Nanobody design against bacterial large ribosomal subunit protein uL5

Target sequence: MKSLLEKINKDLRPTLQKELGVKNIHSLPSVAKTVINVGIRSDVGDKKVIENIIQDLKAIAGQSPVKTLAKKSVSAFKVREGQVVGLMVTLRGRRMYDFLDKLMNVTLARVRDFRGLEEKGFDSSGNYSIGLKDQTAFPEISSDQMKTPFGLQVTIVMRAENKDHAKKFLKLIGLPLKK

Starting nanobody, numbered sequentially like the target: QVQLVESGGGSVQAGGSLRLSCAASGNILGILNLGWFRQAPGKEREGVAALNTGSGSTYYADSVKGRFTVSLDNAKNTVYLQMNSLKPEDTALYYCAALVSELTRDGRGPDARIYWGQGTQVTVSA

In silico complex, binder last:
């Protein structure tokens, strides 16, 4: 089966160049990186819960996450400087496109009541952000274990001349936007 | 970004009760904690009550323990502050706050940020 990256390079590039009216093929939009963030809550089964989330995220992304630490104490929330507040994975290259292919074609279809992604997920630069309510939408995650759900924030960072080009690219590769 | 909208403030006599509400909207998946702060005239803002959205654990300032209760309705993304046995010293502008983990567009990765509501006035008369 042809990978998403192979489809882009071989099949979609000519279509996109014609649709955008771009003379230089190097001016075509592309995905620079994809960032996955998981917010870490501070107090329920702290170390074991964090390790379980790390293993799930590692399975989902295909690489180990890095920890993000609180820069400043917030005593009212019982958060201390140096405390883990997030897990992040930055994906690039072939691994990134394989993840995006899975996200768009498998994971989003498994989301309960999924009716398409909203246009407001685009920022002014054409980057797109997706929130997933819990990890069980990913096929790597067993749904029959008693696990604490965690949300994932996925940001697709685009390299494009403008927002319109970025939107057209993401639609072309299969981002399932609402009509 | 997260938006927080407070309601339920007002005036009450000492010994009375009020219930504050704060509805959260926007990118709520990153909310780690929700809570209430207050600022009386001439004083610094202080934490009153907070809730961890994962575990449901609650935290209270010593001055309000036993009188105030914080709770969360996950379905409505709304945090409440039930204030009983109110005292004149509870008079303050009450703020809803959220501690949020968010992705940055520039690739710096997540950071923990505090978002604030506009505040709702609580006045307790003797």
């Amino acid at each position: 089966m042809k990978s998403l990256l192979e489809k882009i390079n071989k099949d979609l590039r000519p279509t996109l160049q014609k649709e955008l009216g771009v003379k230089n093929i190097h001016s075509l939009p592309s995905v620079a990186k994809t960032v996955i963030n998981v917010g870490i809550r501070s107090d329920v089964g702290d170390k074991k819960v964090i390790e379980n989330i790390i293993q799930d995220l590692k399975a989902i992304a295909g690489q180990s996450p890095v920890k993000t630490l609180a820069k400043k104490s917030v005593s009212a929330f019982k958060v201390r400087e140096g405390q883990v507040v997030g897990l992040m994975v930055t994906l690039r290259g072939r691994r990134m496109y394989d993840f995006l292919d899975k996200l768009m074609n498998v994971t989003l279809a498994r989301v309960r009541d999924f009716r398409g992604l909203e246009e407001k997920g685009f920022d002014s630069s054409g980057n797109y952000s997706i929130g997933l309510k819990d990890q069980t939408a990913f096929p790597e995650i067993s749904s029959d274990q008693m696990k604490t759900p965690f949300g994932l924030q996925v940001t697709i960072v685009m390299r494009a001349e403008n927002k319109d080009h970025a939107k057209k690219f993401l639609k072309l590769i299969g981002l399932p936007l609402k009509k | 970004q997260v938006q927080l909208v407070e309601s339920g403030g007002g005036s009450v006599q000492a010994g009375g009760s009020l219930r504050l509400s704060c509805a959260a909207s926007g990118n709520i998946l990153g909310i780690l904690n929700l809570g209430w702060f207050r600022q009386a005239p001439g004083k610094e803002r202080e934490g009153v009550a907070a809730l961890n959205t994962g575990s449901g654990s609650t935290y209270y300032a010593d001055s309000v323990k036993g009188r105030f209760t914080v709770s969360l309705d996950n379905a409505k993304n709304t945090v409440y502050l039930q204030m009983n046995s109110l005292k004149p010293e509870d008079t303050a502008l009450y703020y809803c706050a959220a501690l949020v983990s968010e992705l940055t567009r520039d690739g710096r990765g997540p950071d923990a940020r505090i978002y604030w509501g506009q505040g709702t006035q609580v006045t307790v008369s003797a």

All structures here are computer models, and the binding effects are predicted from them, not measured.

1. L32→Q + G107→L, in CDR1 and CDR3, leaves the modelled interaction about the same. L32 rests against target G39, I40, R41 and V85; glutamine keeps the G39 contact and hydrogen bonds to the V85 backbone. L107 adds contacts with target K33 and V157. Gains and losses may cancel, and the starting design remains the reference.

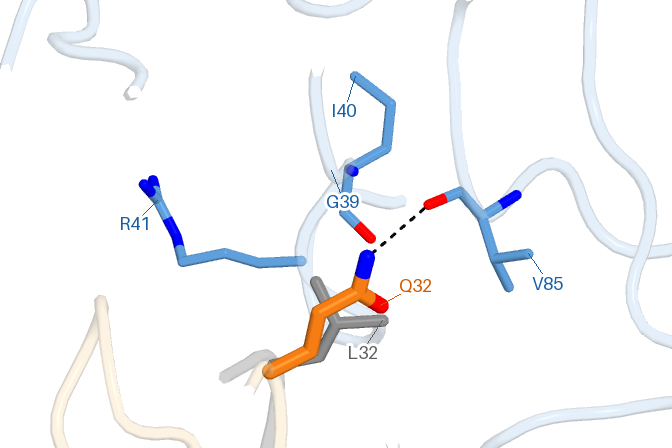
L32→Q beside target G39, I40, R41 and V85, with the old side chain gray, the new one orange and target residues blue. Each close-up shows one of several predicted models, with close polar atoms joined by dashes; the discussion ignores those that don't recur across predictions.

2. L99→I + G107→S, both in CDR3, is disfavored by the calculation. In the reference, L99 lies against target F77 and V79, while G107 has no consistent partner. Isoleucine branches closer to the backbone and may fit less well, but the candidate cannot be docked reliably, so the cause is uncertain.

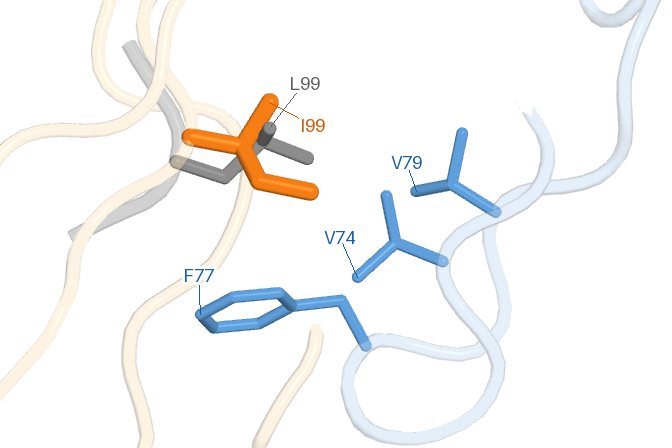
L99→I with target V74, F77 and V79.

3. With G54→S + L99→E + L103→P, in CDR2 and CDR3, the modelled interaction gets weaker. No dependable binding geometry emerges. Glutamate would bring charge to the greasy target F77/V79 patch, and proline would constrain the loop where L103 meets target V35. G54 only grazes target R41. The effects cannot be separated.

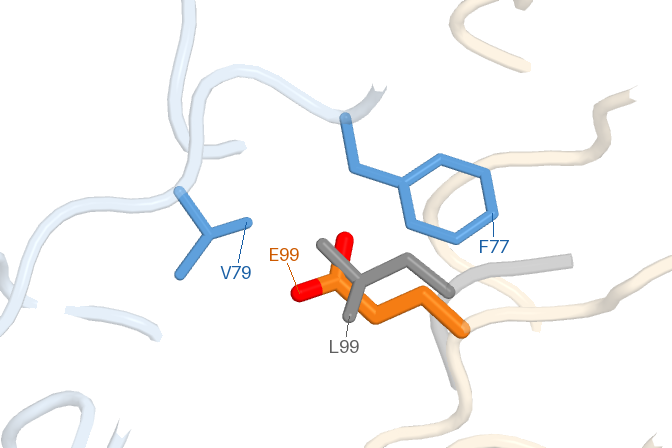
L99→E with target F77 and V79.

4. The calculation disfavors N33→E + S101→H, in CDR1 and CDR3. In the reference, N33 touches target F77 and S101 hydrogen bonds to target N37 and Q153. A carboxylate beside an aromatic face is a plausible liability, though this candidate's placement is too uncertain to tell.

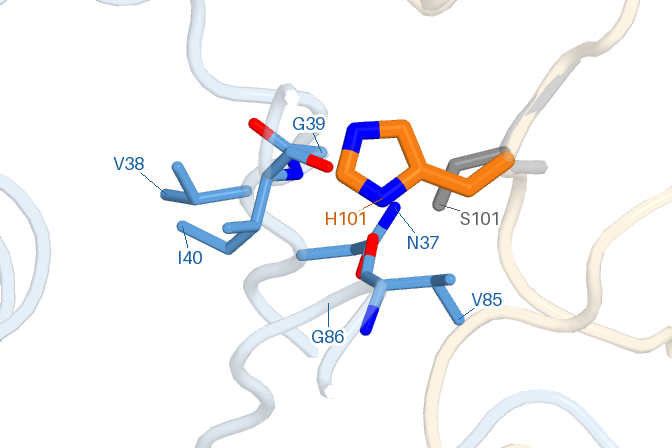
S101→H laid onto the reference pose, near target N37, G39 and V85.

5. L29→F + A112→L, in CDR1 and CDR3, makes the modelled interaction much stronger. F29 covers the same target G131, L132 and K133 as leucine, now with a broad ring. A112 scarcely reaches target V85, whereas L112 sits against both V74 and V85. Added hydrophobic burial probably helps, but the pose also shifts, and neither mutation is tested alone. This becomes the reference.

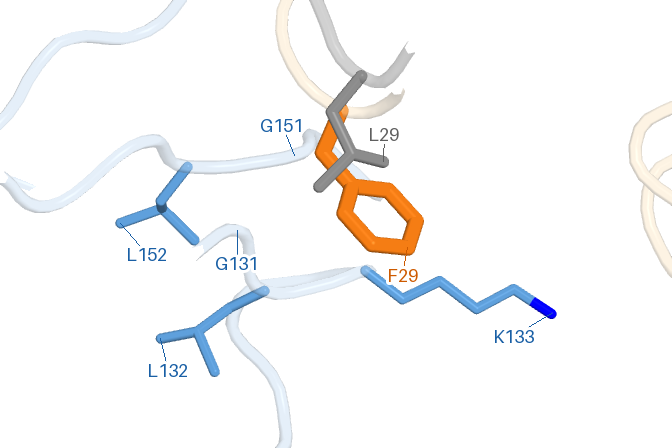
L29→F with target G131, L132 and K133.

6. For L99→I + D106→Y, both in CDR3, the modelled interaction gets much weaker. L99 contacts target F77 in the reference, and D106 skirts target K33, N127 and V157. Tyrosine might crowd that edge, but without a trustworthy model of the complex, this is speculation.

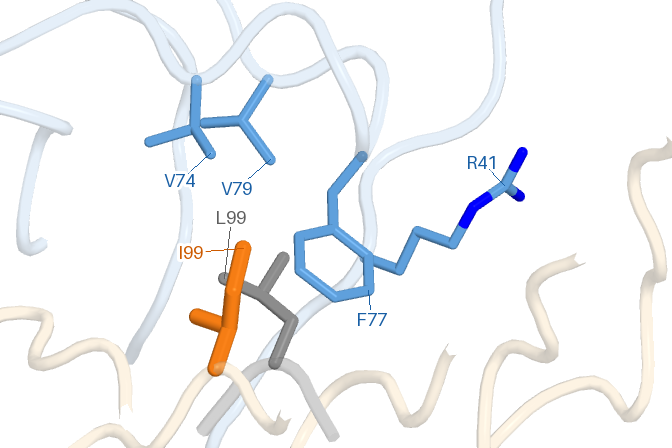
L99→I with target R41, V74, F77 and V79.

7. F29→G + S101→R, in CDR1 and CDR3, weakens the modelled interaction. R101 keeps the hydrogen bonds to target N37, adds others to T68 and the V38 backbone, and lies along V85 and G86. G29, however, only brushes the surface the ring covered, and binder L103 and P110 lose contacts with target Q153 and N37. The lost packing may outweigh the new bonds.

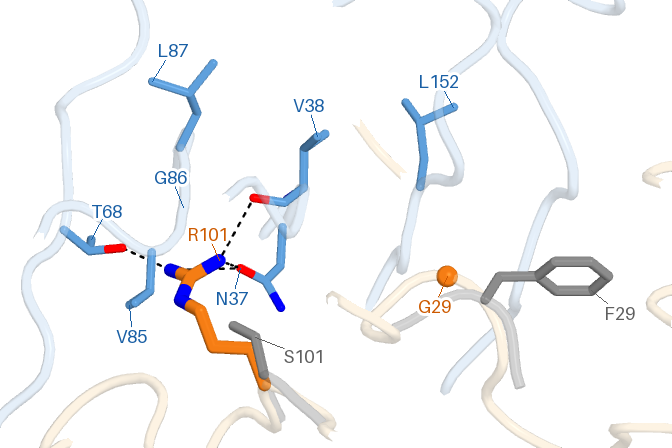
S101→R + F29→G with target N37, V38, T68, V85 and L152.

8. F29→H + L99→I, in CDR1 and CDR3, is disfavored by the calculation. H29 retains target G131, L132 and K133, and I99 touches V74 as well as F77, while binder I114 leaves F77. Histidine's more polar ring may suit this patch less well. Isoleucine at 99 could also contribute, since every candidate carrying it falls behind.

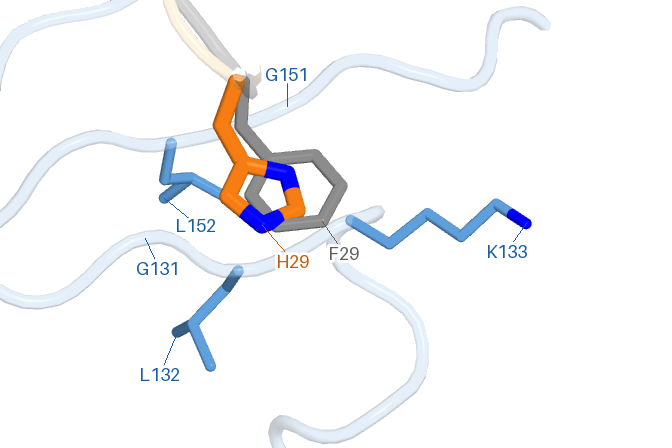
F29→H with target G131, L132 and K133.

9. With T53→V + V100→T, in CDR2 and CDR3, the modelled interaction gets stronger. Neither position holds a consistent target contact before or after, so direct contacts do not explain the gain. Elsewhere, binder L32 meets target V85 and binder Y59 hydrogen bonds to target K78, while S101 loses one bond to target N37. The candidate is the new reference.

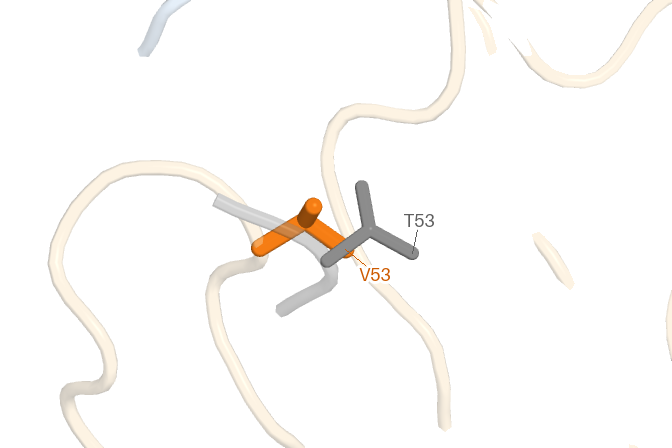
T53→V, with no target residue close enough to draw.

10. I28→T + S101→L, in CDR1 and CDR3, is favored by the calculation. L101 preserves the backbone hydrogen bond to target N37 and adds nonpolar contact with G39 and V85. Position 28, previously unengaged, now bonds through its backbone to target R41, as do binder F29 and I31. Some packing by F29 and L32 is lost, but the filled space and backbone bonds plausibly outweigh it. Both mutations carry forward.

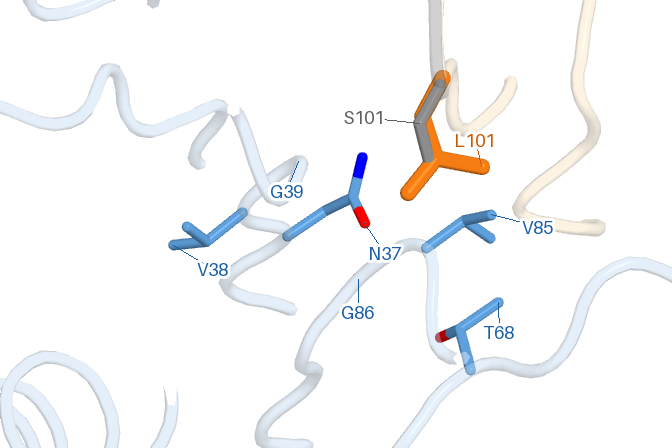
S101→L with target N37, G39, T68 and V85.

11. The modelled interaction weakens with T104→D + G109→T, both in CDR3. Position 104 gives up a faint contact with target T155, and 109 exchanges one with M88 for one with K71. Binder R105 loses its hydrogen bonds to the target K120 and G121 backbone, and binder N52 its bond to target S42. These peripheral mutations may disturb the loop's shape.

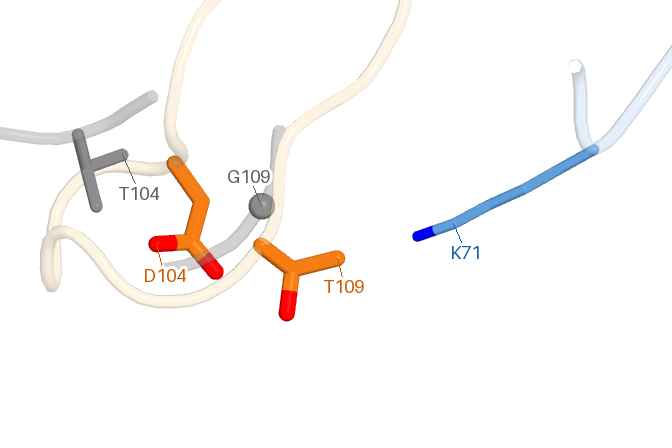
G109→T + T104→D with target K71.

12. I31→V + R105→T + L112→D, in CDR1 and CDR3, is strongly disfavored by the calculation. In the reference, the I31 backbone bonds to target R41, R105 bonds to the K120 and G121 backbone while lying along F122 and D123, and L112 covers V85. Threonine probably lacks arginine's reach, and aspartate is a poor partner for valine, though no reliable arrangement is found to check this.

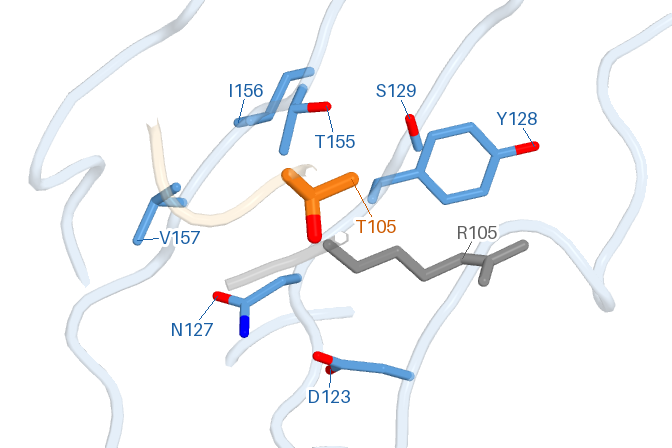
R105→T laid onto the reference pose, near target D123, N127, S129 and V157.

13. G30→S + N33→G + D106→N, in CDR1 and CDR3, strengthens the modelled interaction. Position 30 loses its light touch on target R41, G33 only grazes F77, and N106 stays at the fringe of D123, N127 and V157. Binder N52 gains a bond to the target R41 backbone, and L99 reaches target V74, while L103 leaves T155. Removing a negative charge near target D123 may help, but is not tested alone. This becomes the reference.

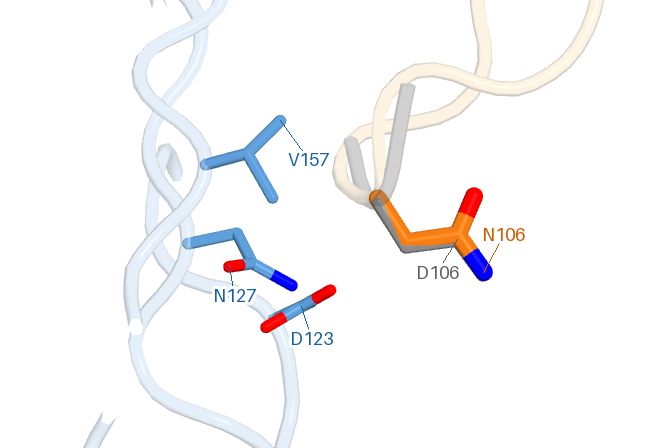
D106→N with target D123, N127 and V157.

14. The calculation disfavors L34→V + G35→S, both in CDR1. Both original residues sit at the margin of target F77. V34 stays there, while S35 presses against the ring, as does binder I114. Binder F37 and A50 lose hold of it, however, and F29 loses its bond to target R41. Serine may take up room the ring needs.

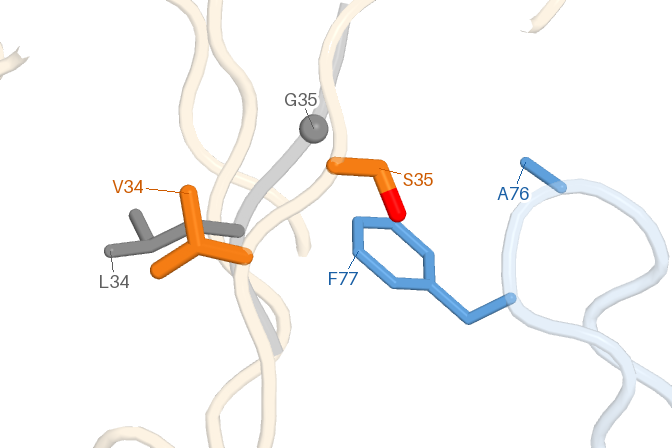
G35→S + L34→V with target A76 and F77.

15. With I31→Y + L32→H + L112→R, in CDR1 and CDR3, the modelled interaction becomes much weaker. In the reference, the I31 backbone bonds to target R41, L32 rests on G39, and L112 covers A70 and V85. Added bulk and a charge at a nonpolar site could both interfere, but the candidate's position on the target is unresolved.

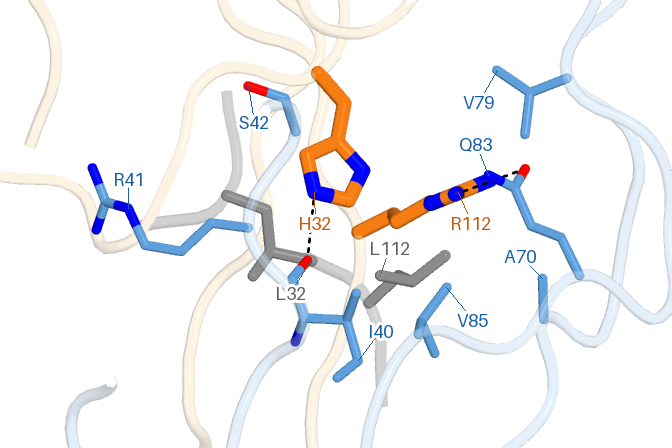
L112→R + L32→H with target R41, A70, V79 and V85.

Candidate 13 is the best overall, combining the mutations of candidates 5, 9, 10 and 13. Its interface is modelled with confidence, and its predicted interaction is much stronger than the starting design's.

Final sequence: QVQLVESGGGSVQAGGSLRLSCAASGNTFSILGLGWFRQAPGKEREGVAALNVGSGSTYYADSVKGRFTVSLDNAKNTVYLQMNSLKPEDTALYYCAALTLELTRNGRGPDLRIYWGQGTQVTVSA

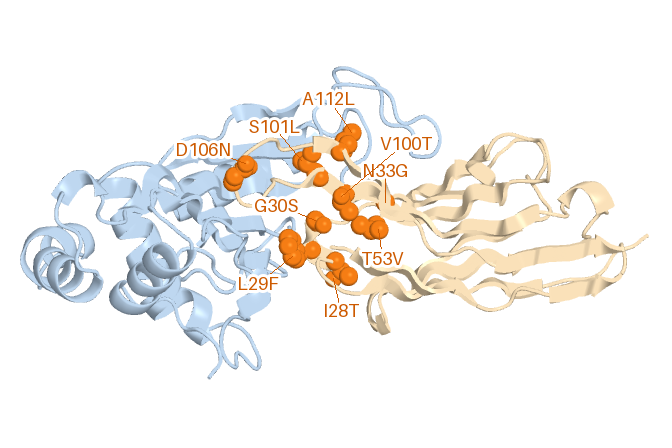
The final complex, with the target pale blue, the binder pale orange and side chains that differ from the start as orange spheres.

The predictions favor hydrophobic side chains at several binder positions: phenylalanine at 29 against target G131 and Q153, leucine at 101 over G39 and V85, and leucine at 112 against A70 and V85. Target F77 is cradled by binder F37, A50, Y59 and L99, with glycine preferred nearby at 35. Binder L103 and P110 cover target V35, N37, T68 and M88.

Polar anchors complete the modelled interface. The CDR1 backbone and N52 hydrogen bond to target R41, S55 and S57 to target D43, and R105 to the target K120 and G121 backbone, while D111 forms a salt bridge with target K71.

The calculation disfavors candidates with charge at binder 99, 101 or 112, isoleucine at 99, glycine or histidine at 29, or threonine at 105. Because every mutation comes with others, these preferences remain inferences from combinations.